# Mutating a minibinder against a YcxB-like domain

The target is a YcxB-like C-terminal domain-containing protein from Eubacteriales: MEKQVWGNERDAIFQDQLDEGIRYRLKEQEIEEFYKWFSRTVLEGKRQGKSRVLKGMVGSNLKEETVLQTGPGSIHILAGLQNLRLLYSAVSKLDMTENLILFFDQKDFWAVPKRALGEEKEAAAWFEQLRCRCEEGKQARISMSKTEQQREGKKGFR

The starting binder, our first lead, has 93 residues: QLQVDFDELRKNLNVFFGEDEKEYVEEIVDFLKEVAKSRKSENMNIALRFLLKQLVQFVLKKFLKNPSKKKYDAAVYIAKDYGDEELLEKLRQ

Predicted complex (target, then binder):
């Protein structure tokens, strides 16, 4: 809604207590898994035969080492030229593949390899925490929308 | 919603690629054109924005690795229209 994080949200992000996080670099198999997911889910099966563009351009960026940290209020991502802090309410899509946890922050798609999160149980717990925090963020956004007006009769999901 | 001048984009992209890579530049441009023409769905709008932002990062990395005036001018064009303020700041350094 706002074109960038607004004052109260920026202050909350800067005060958030981020964990030590994870540091990872996607393997080629995981990058290929992302291409398949992106083609099927985002491109809706269209243009799936253009793997050379995805492998060259997007793959170059996906190969960047990533540092990802989380706290109760925000996610911090350092990847290549990107340095982002975002609220959980900004995450509009969550998905999972065999080896990846995927989320969309309305601007970018992020892929977290499950192996970076520990064993399968730890990865599942991390995903569940992410899901819960994103749901809490949606609830907080719904409360702010009530301040604006009552046009959101639904839960504000999209 | 997002308007892209594909002729100008191609021109500026070619600065980052050699003569033996012109087919790849055309593949990038053609792919972006197809996504842009399919923007009937919100996912395809999102896809176009994502892909253009990925392209900005891609060319900025090429510029930073082997800088030149010609690449700088091209990267500024691409980043100005399709990147964000943080990525543009990298060019100034």
């Amino acid at each position: 809604m706002e074109k960038q994080v607004w004052g109260n949200e920026r202050d909350a992000i800067f005060q958030d207590q981020l964990d030590e996080g994870i540091r990872y670099r996607l393997k080629e198999q995981e990058i290929e898994e992302f291409y398949k997911w992106f083609s099927r889910t985002v491109l809706e099966g269209k243009r799936q035969g253009k793997s050379r563009v995805l492998k060259g351009m997007v793959g170059s960026n996906l190969k960047e080492e990533t540092v990802l940290q989380t706290g109760p209020g925000s996610i911090h991502i350092l990847a290549g030229l990107q340095n982002l802090r975002l609220l959980y309410s900004a995450v509009s899509k969550l998905d999972m593949t065999e080896n990846l946890i995927l989320f969309f922050d309305q601007k970018d798609f992020w892929a977290v390899p499950k192996r970076a999160l520990g064993e399968e149980k730890e990865a599942a717990a991390w995903f569940e925490q992410l899901r819960c925090r994103c749901e809490e963020g949606k609830q907080a956004r719904i409360s702010m929308s009530k301040t604006e007006q009552q046009r959101e009769g639904k839960k504000g999901f999209r | 919603q997002l308007q892209v001048d594909f002729d100008e984009l191609r021109k500026n992209l070619n600065v980052f690629f050699g003569e033996d890579e012109k087919e790849y530049v055309e593949e990038i441009v053609d792919f972006l054109k197809e996504v842009a023409k399919s923007r009937k769905s919100e996912n395809m709008n999102i896809a176009l924005r994502f892909l253009l932002k990925q392209l900005v990062q891609f060319v900025l990395k090429k510029f930073l690795k082997n800088p030149s005036k010609k690449k700088y001018d091209a990267a500024v064009y691409i980043a100005k229209d399709y990147g964000d303020e943080e990525l543009l700041e990298k060019l100034r350094q």

Binder helix 3 lies across a hydrophobic surface that includes target F34, F38, V58 and F109, and extends to the polar target residues N61 and E64. Helix 2 meets the target around R52 and V53, while helix 5 reaches target L81 and N83. All structures and mutation effects here come from computational prediction, not measurement.

## I46Y/Q54D

Binder I46 rests on target F104 and F109, and binder Q54 hydrogen-bonds to target N61. The mutant ranks far lower than the current lead. Target F109 loses its contact with position 46, and D54 gives up the N61 bonds. A carboxylate against target M57 and V58 may be costly to desolvate.

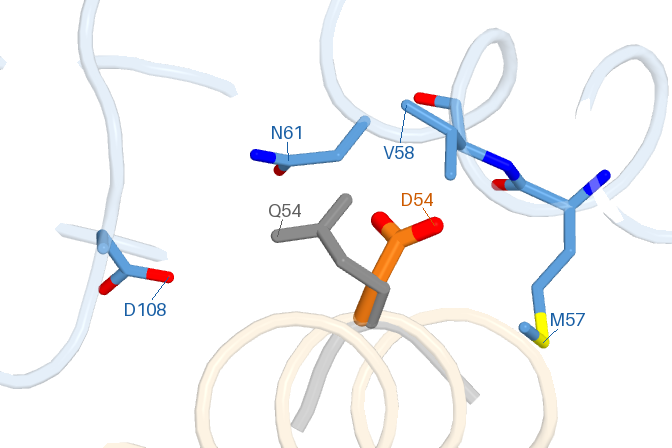
Q54D beside target M57, V58 and N61, with the old side chain gray, the new one orange and target residues blue. Only one of the repeated predictions is pictured each time, with dashes for its possible hydrogen bonds; the text goes by what most predictions agree on, which may be fewer bonds.

## F50V/K61Y

Binder F50 sits among target F34, F38, V58 and F109, while K61 bonds to target S60, N61 and E64. The calculation strongly disfavors this pair. Valine misses target F34 and V58, and tyrosine forfeits the E64 salt bridge. Either loss could explain the drop.

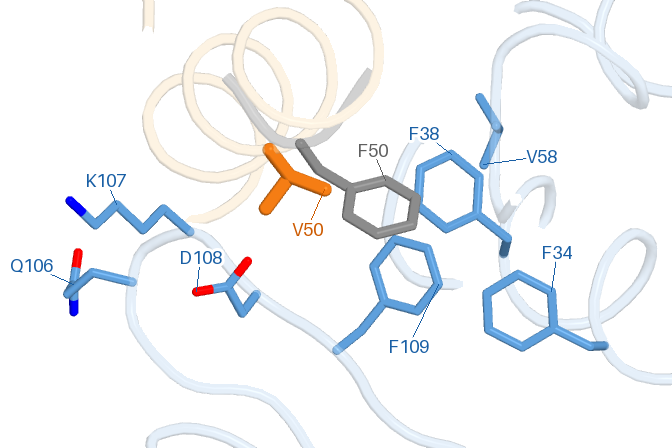
F50V among target F34, F38, V58 and F109.

## K53R/Q57S

Binder K53 pairs with target D108, and Q57 hydrogen-bonds to target Q82. The ranking hardly moves, so the lead stays. Arginine keeps the salt bridge but approaches the like charge of target K107. Serine drops the Q82 bond, which appears dispensable.

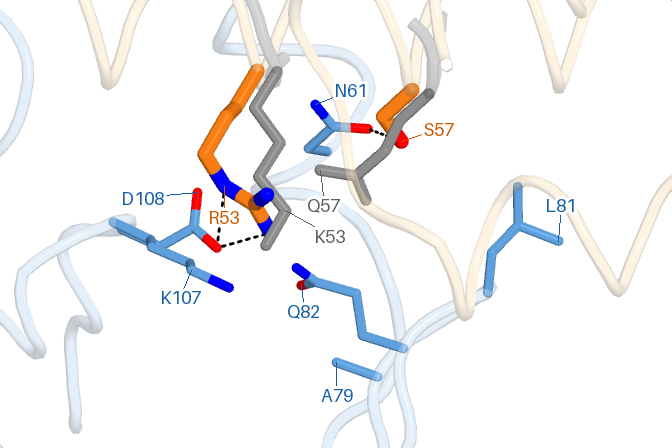
K53R/Q57S with target Q82, K107 and D108.

## F31W/Q54T

Binder F31 leans on target R47, V53 and L54, and Q54 engages target V58 and N61. This mutant ranks about level with the lead. Tryptophan shifts toward target Q48, G49 and S51, while threonine meets target M57 and V58. New packing may offset the lost N61 bonds.

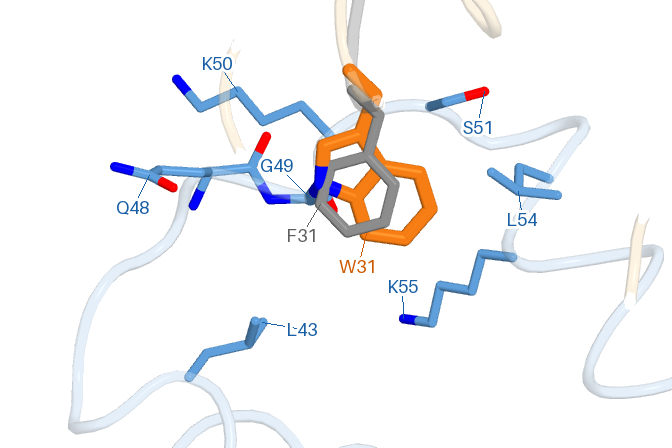
F31W near target Q48, G49, S51 and L54.

## A47L/L51A

Binder A47 and L51 only graze the hydrophobic surface around target F38. Swapping them is heavily disfavored. L47 now presses on target F38 and L43, while A51 falls short of target F38 and V58. Crowding at one position or a gap at the other is plausible.

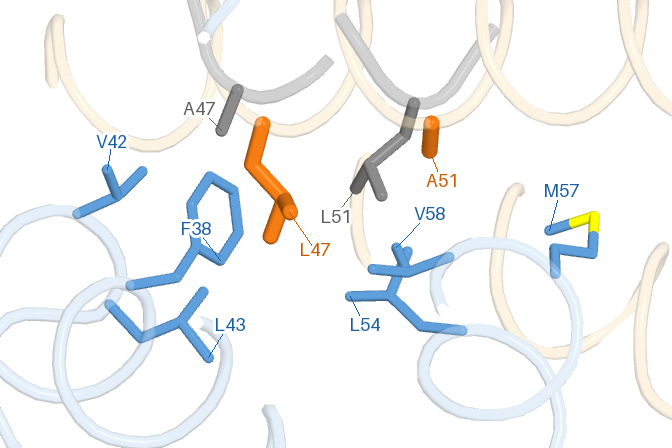
A47L/L51A with target F38, L43, L54 and M57.

## S41T/K61I

Binder S41 hydrogen-bonds to target E44, and K61 makes polar links to target S60, N61 and E64. The result ranks far lower. Neither replacement keeps those bonds, and binder N43 also loses its bond to target E44. The acidic residues at both ends of the site probably need partners.

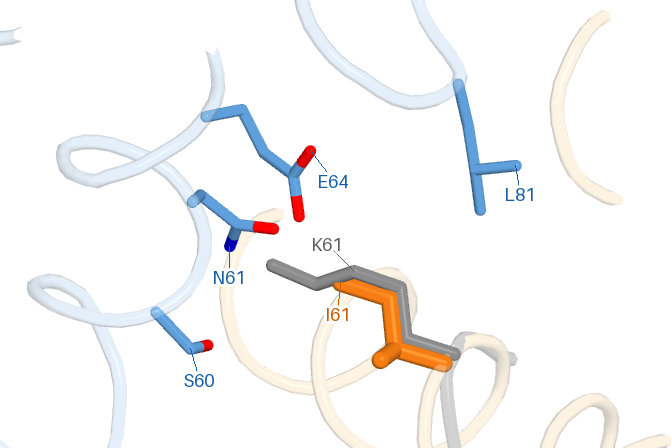
K61I beside target S60, N61 and E64.

## E34Q/L64W

Binder E34 brushes target R47, and L64 brushes target L81. The calculation is indifferent to the change. Glutamine stays peripheral, and tryptophan settles against target L81, where extra bulk seems to add little.

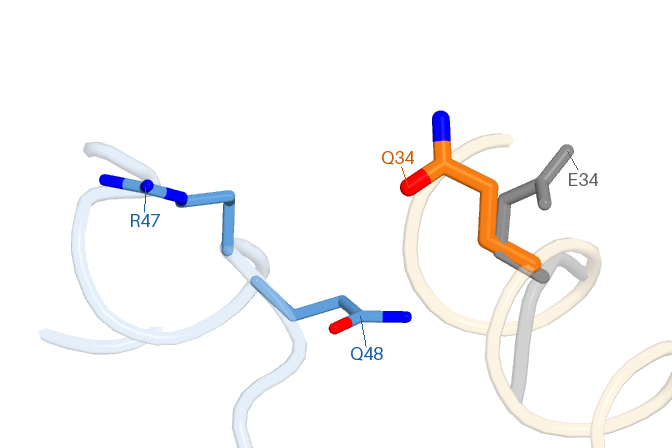
E34Q near target R47 and Q48.

## Y24E/I46F

Binder Y24 covers target R52 and V53 and bonds to the target M57 backbone; I46 contacts target F104 and F109. The mutant ranks lower. Glutamate retains only target V53, and phenylalanine trades target F109 for the adjacent loop. Reduced packing at either position could be responsible.

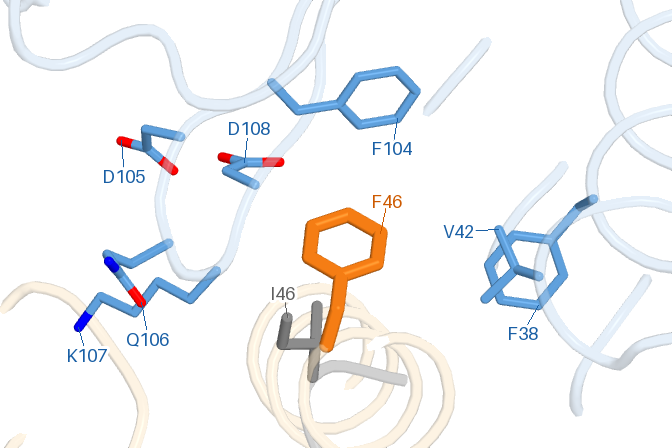
I46F with target F104, Q106, K107 and D108.

## F31M/A47S

Binder F31 touches target R47, V53 and L54, while A47 lies near target F38, V42 and L43. This combination is disfavored. Methionine loses the R47 contact, and serine brings a hydroxyl into nonpolar surroundings, where it may lack a partner.

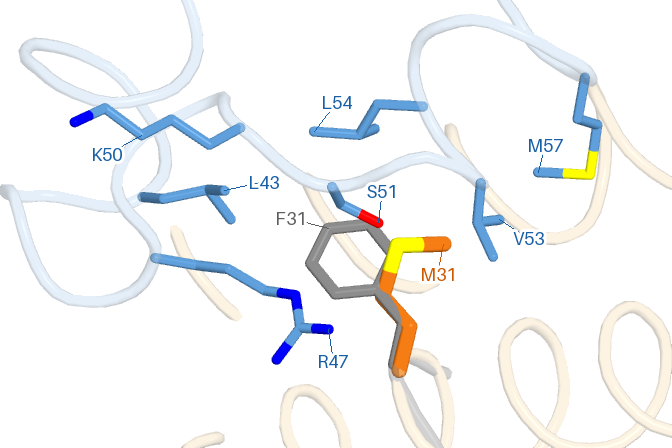
F31M beside target R47, V53 and L54.

## N43L/I46F

Binder N43 touches target V42 and bonds to target E44; I46 sits against target F104 and F109. The rank is essentially unchanged. Phenylalanine keeps only F104, but the new leucine reaches F109, perhaps compensating.

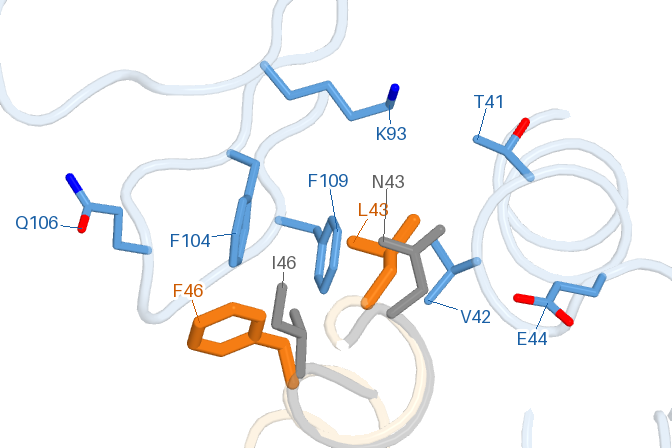
N43L/I46F with target V42, E44, F104 and F109.

## E27R/Q57E

Binder E27 forms a salt bridge with target R52, and Q57 bonds to target Q82. The mutant falls far below the current lead. Both interactions disappear. Since earlier mutants lost each without penalty, the new charges, such as arginine near target R52, are likelier culprits.

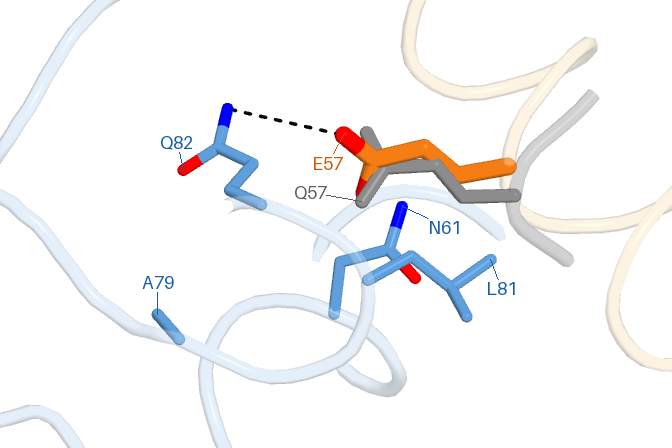
Q57E near target N61, L81 and Q82.

## F31Y/L60Y

Binder F31 lies along target R47, V53 and L54, and L60 meets target L81. The calculation shows no real preference. Y31 exchanges target L54 for K50, while Y60 keeps target L81 and binder K90 loses it. These shifts may roughly cancel.

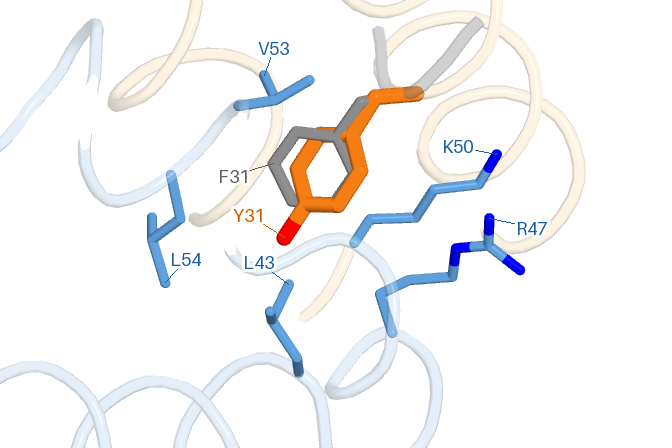
F31Y with target R47, K50, V53 and L54.

## A47G/Q57M

Binder A47 makes glancing contact with target F38, V42 and L43, and Q57 bonds to target Q82. The mutant ranks alongside the lead. Glycine remains marginal, while methionine lies against target N61 and Q82, apparently an adequate substitute for the hydrogen bond.

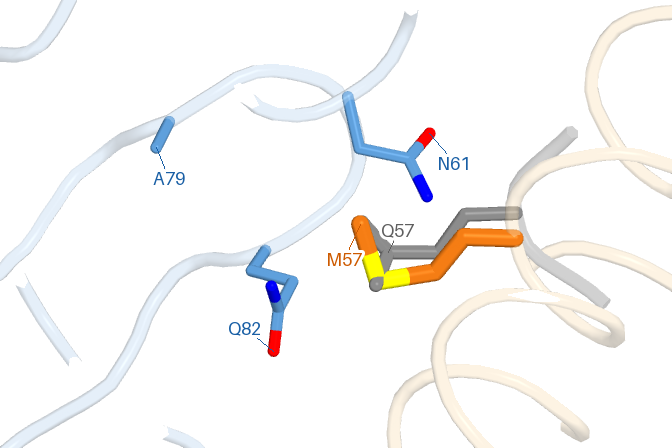
Q57M beside target N61, A79 and Q82.

## F50R/K61A

Binder F50 occupies the target's aromatic patch, and K61 pairs with target E64. Replacing both is strongly disfavored. Arginine leaves target F34, F38 and V58 and bonds to the target D105 backbone, while alanine makes no lasting contact. Lost hydrophobic burial and lost polar bonds are both likely costs.

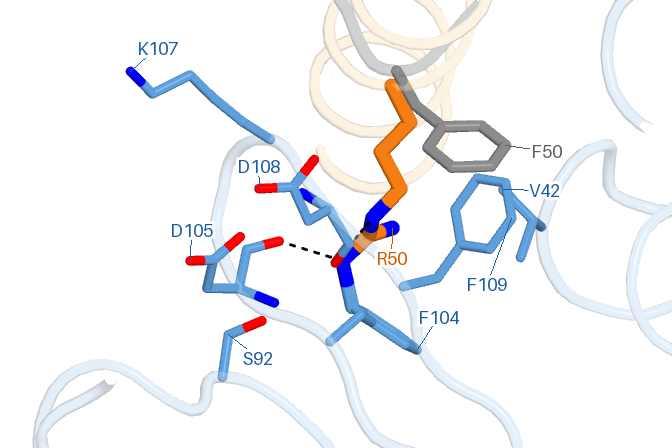
F50R near target F104, D105 and F109.

## F31Y/F58Y

Binder F31 contacts target R47, V53 and L54, and F58 rests on target M57 and S60. This mutant ranks higher and becomes the current lead. Both rings keep their partners, with Y31 adding target S51 and Y58 adding target G56. Tyrosine may suit these partly polar edges, although neither mutation is tested alone.

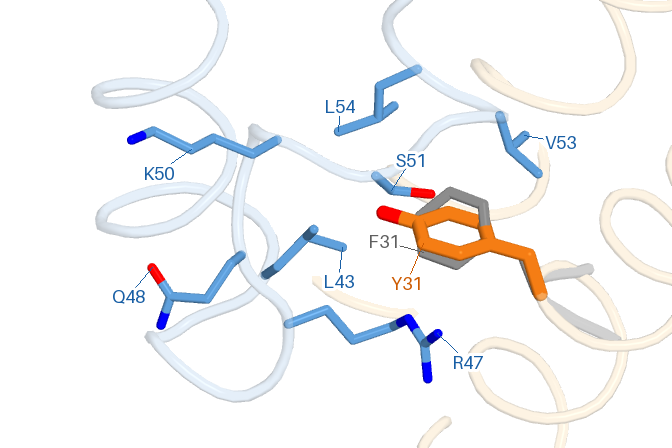
F31Y with target R47, S51, V53 and L54.

## Y31D/L51E

In the new lead, Y31 spans target R47, S51, V53 and L54, and L51 touches target F38 and M57. The calculation disfavors the pair, so the lead is retained. D31 contacts only target S51, and E51 only target L54. Replacing leucine with a charge on a hydrophobic surface is a plausible cause.

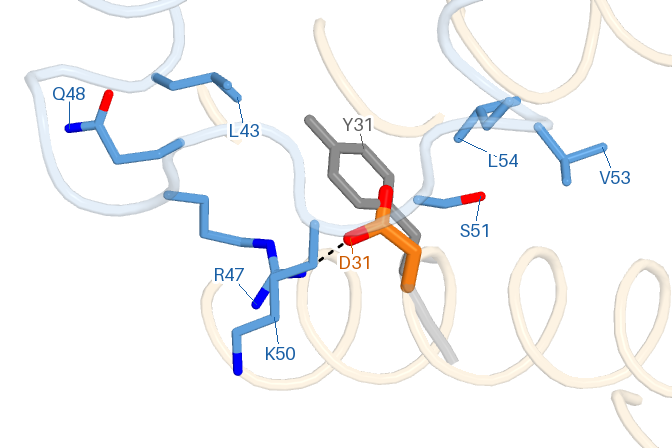
Y31D near target R47, S51, V53 and L54.

## Y31D/F50W

Binder Y31 again starts against target R47, S51, V53 and L54, while F50 touches target F34, F38, V58, D108 and F109. The mutant is favored, and both mutations are carried forward. Tryptophan keeps the same neighbors, perhaps filling the space more fully. D31 hydrogen-bonds to the backbone of target G49, K50 and S51 and to the S51 side chain, and binder E27 gains bonds to the backbone of target R52 and V53.

Carboxylates suit exposed backbone NH groups, which may explain this arrangement. It did not form alongside L51E, so any benefit from aspartate seems to depend on context.

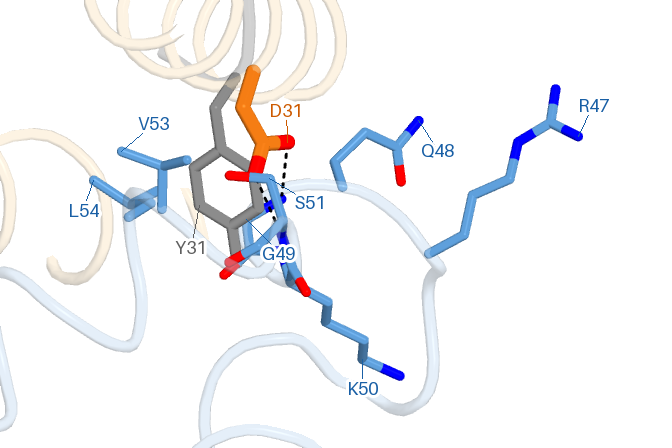
Y31D with target G49, K50, S51 and L54.

## The final design: F31D/F50W/F58Y

The best design ranks far higher than the start, and its interface is predicted with confidence: QLQVDFDELRKNLNVFFGEDEKEYVEEIVDDLKEVAKSRKSENMNIALRWLLKQLVQYVLKKFLKNPSKKKYDAAVYIAKDYGDEELLEKLRQ

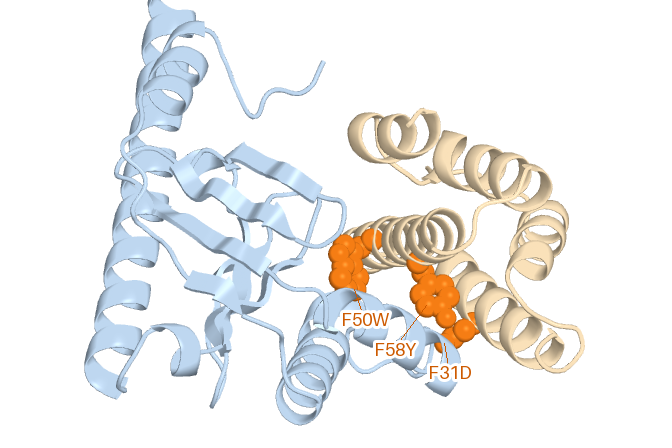
The final complex, with the target pale blue, the binder pale orange and side chains that differ from the start as orange spheres.

## What this target wants from a binder

Because the mutations came in pairs, preferences at single positions are inferences. The predictions favor a hydrophobic center on binder helix 3: a large aromatic at 50 against target F34, F38, V58 and F109, supported by a nonpolar residue at 46, a small one at 47 and leucine at 51.

Around that center, they favor binder K61 paired with target E64, a hydrogen-bond partner such as S41 for target E44, and tyrosine at 58 against target M57 and S60. On helix 2, they favor keeping Y24 and E27, with either a tyrosine at 31 for packing or an aspartate that can engage the target backbone from G49 to S51. Binder positions 34, 53, 60 and 64 appear more forgiving, as does 57 with neutral replacements.

The predictions disfavor mutants with a small or charged residue at 50, loss of the lysine at 61, a positive charge at 27, or new acidic residues at 24, 51, 54 or 57.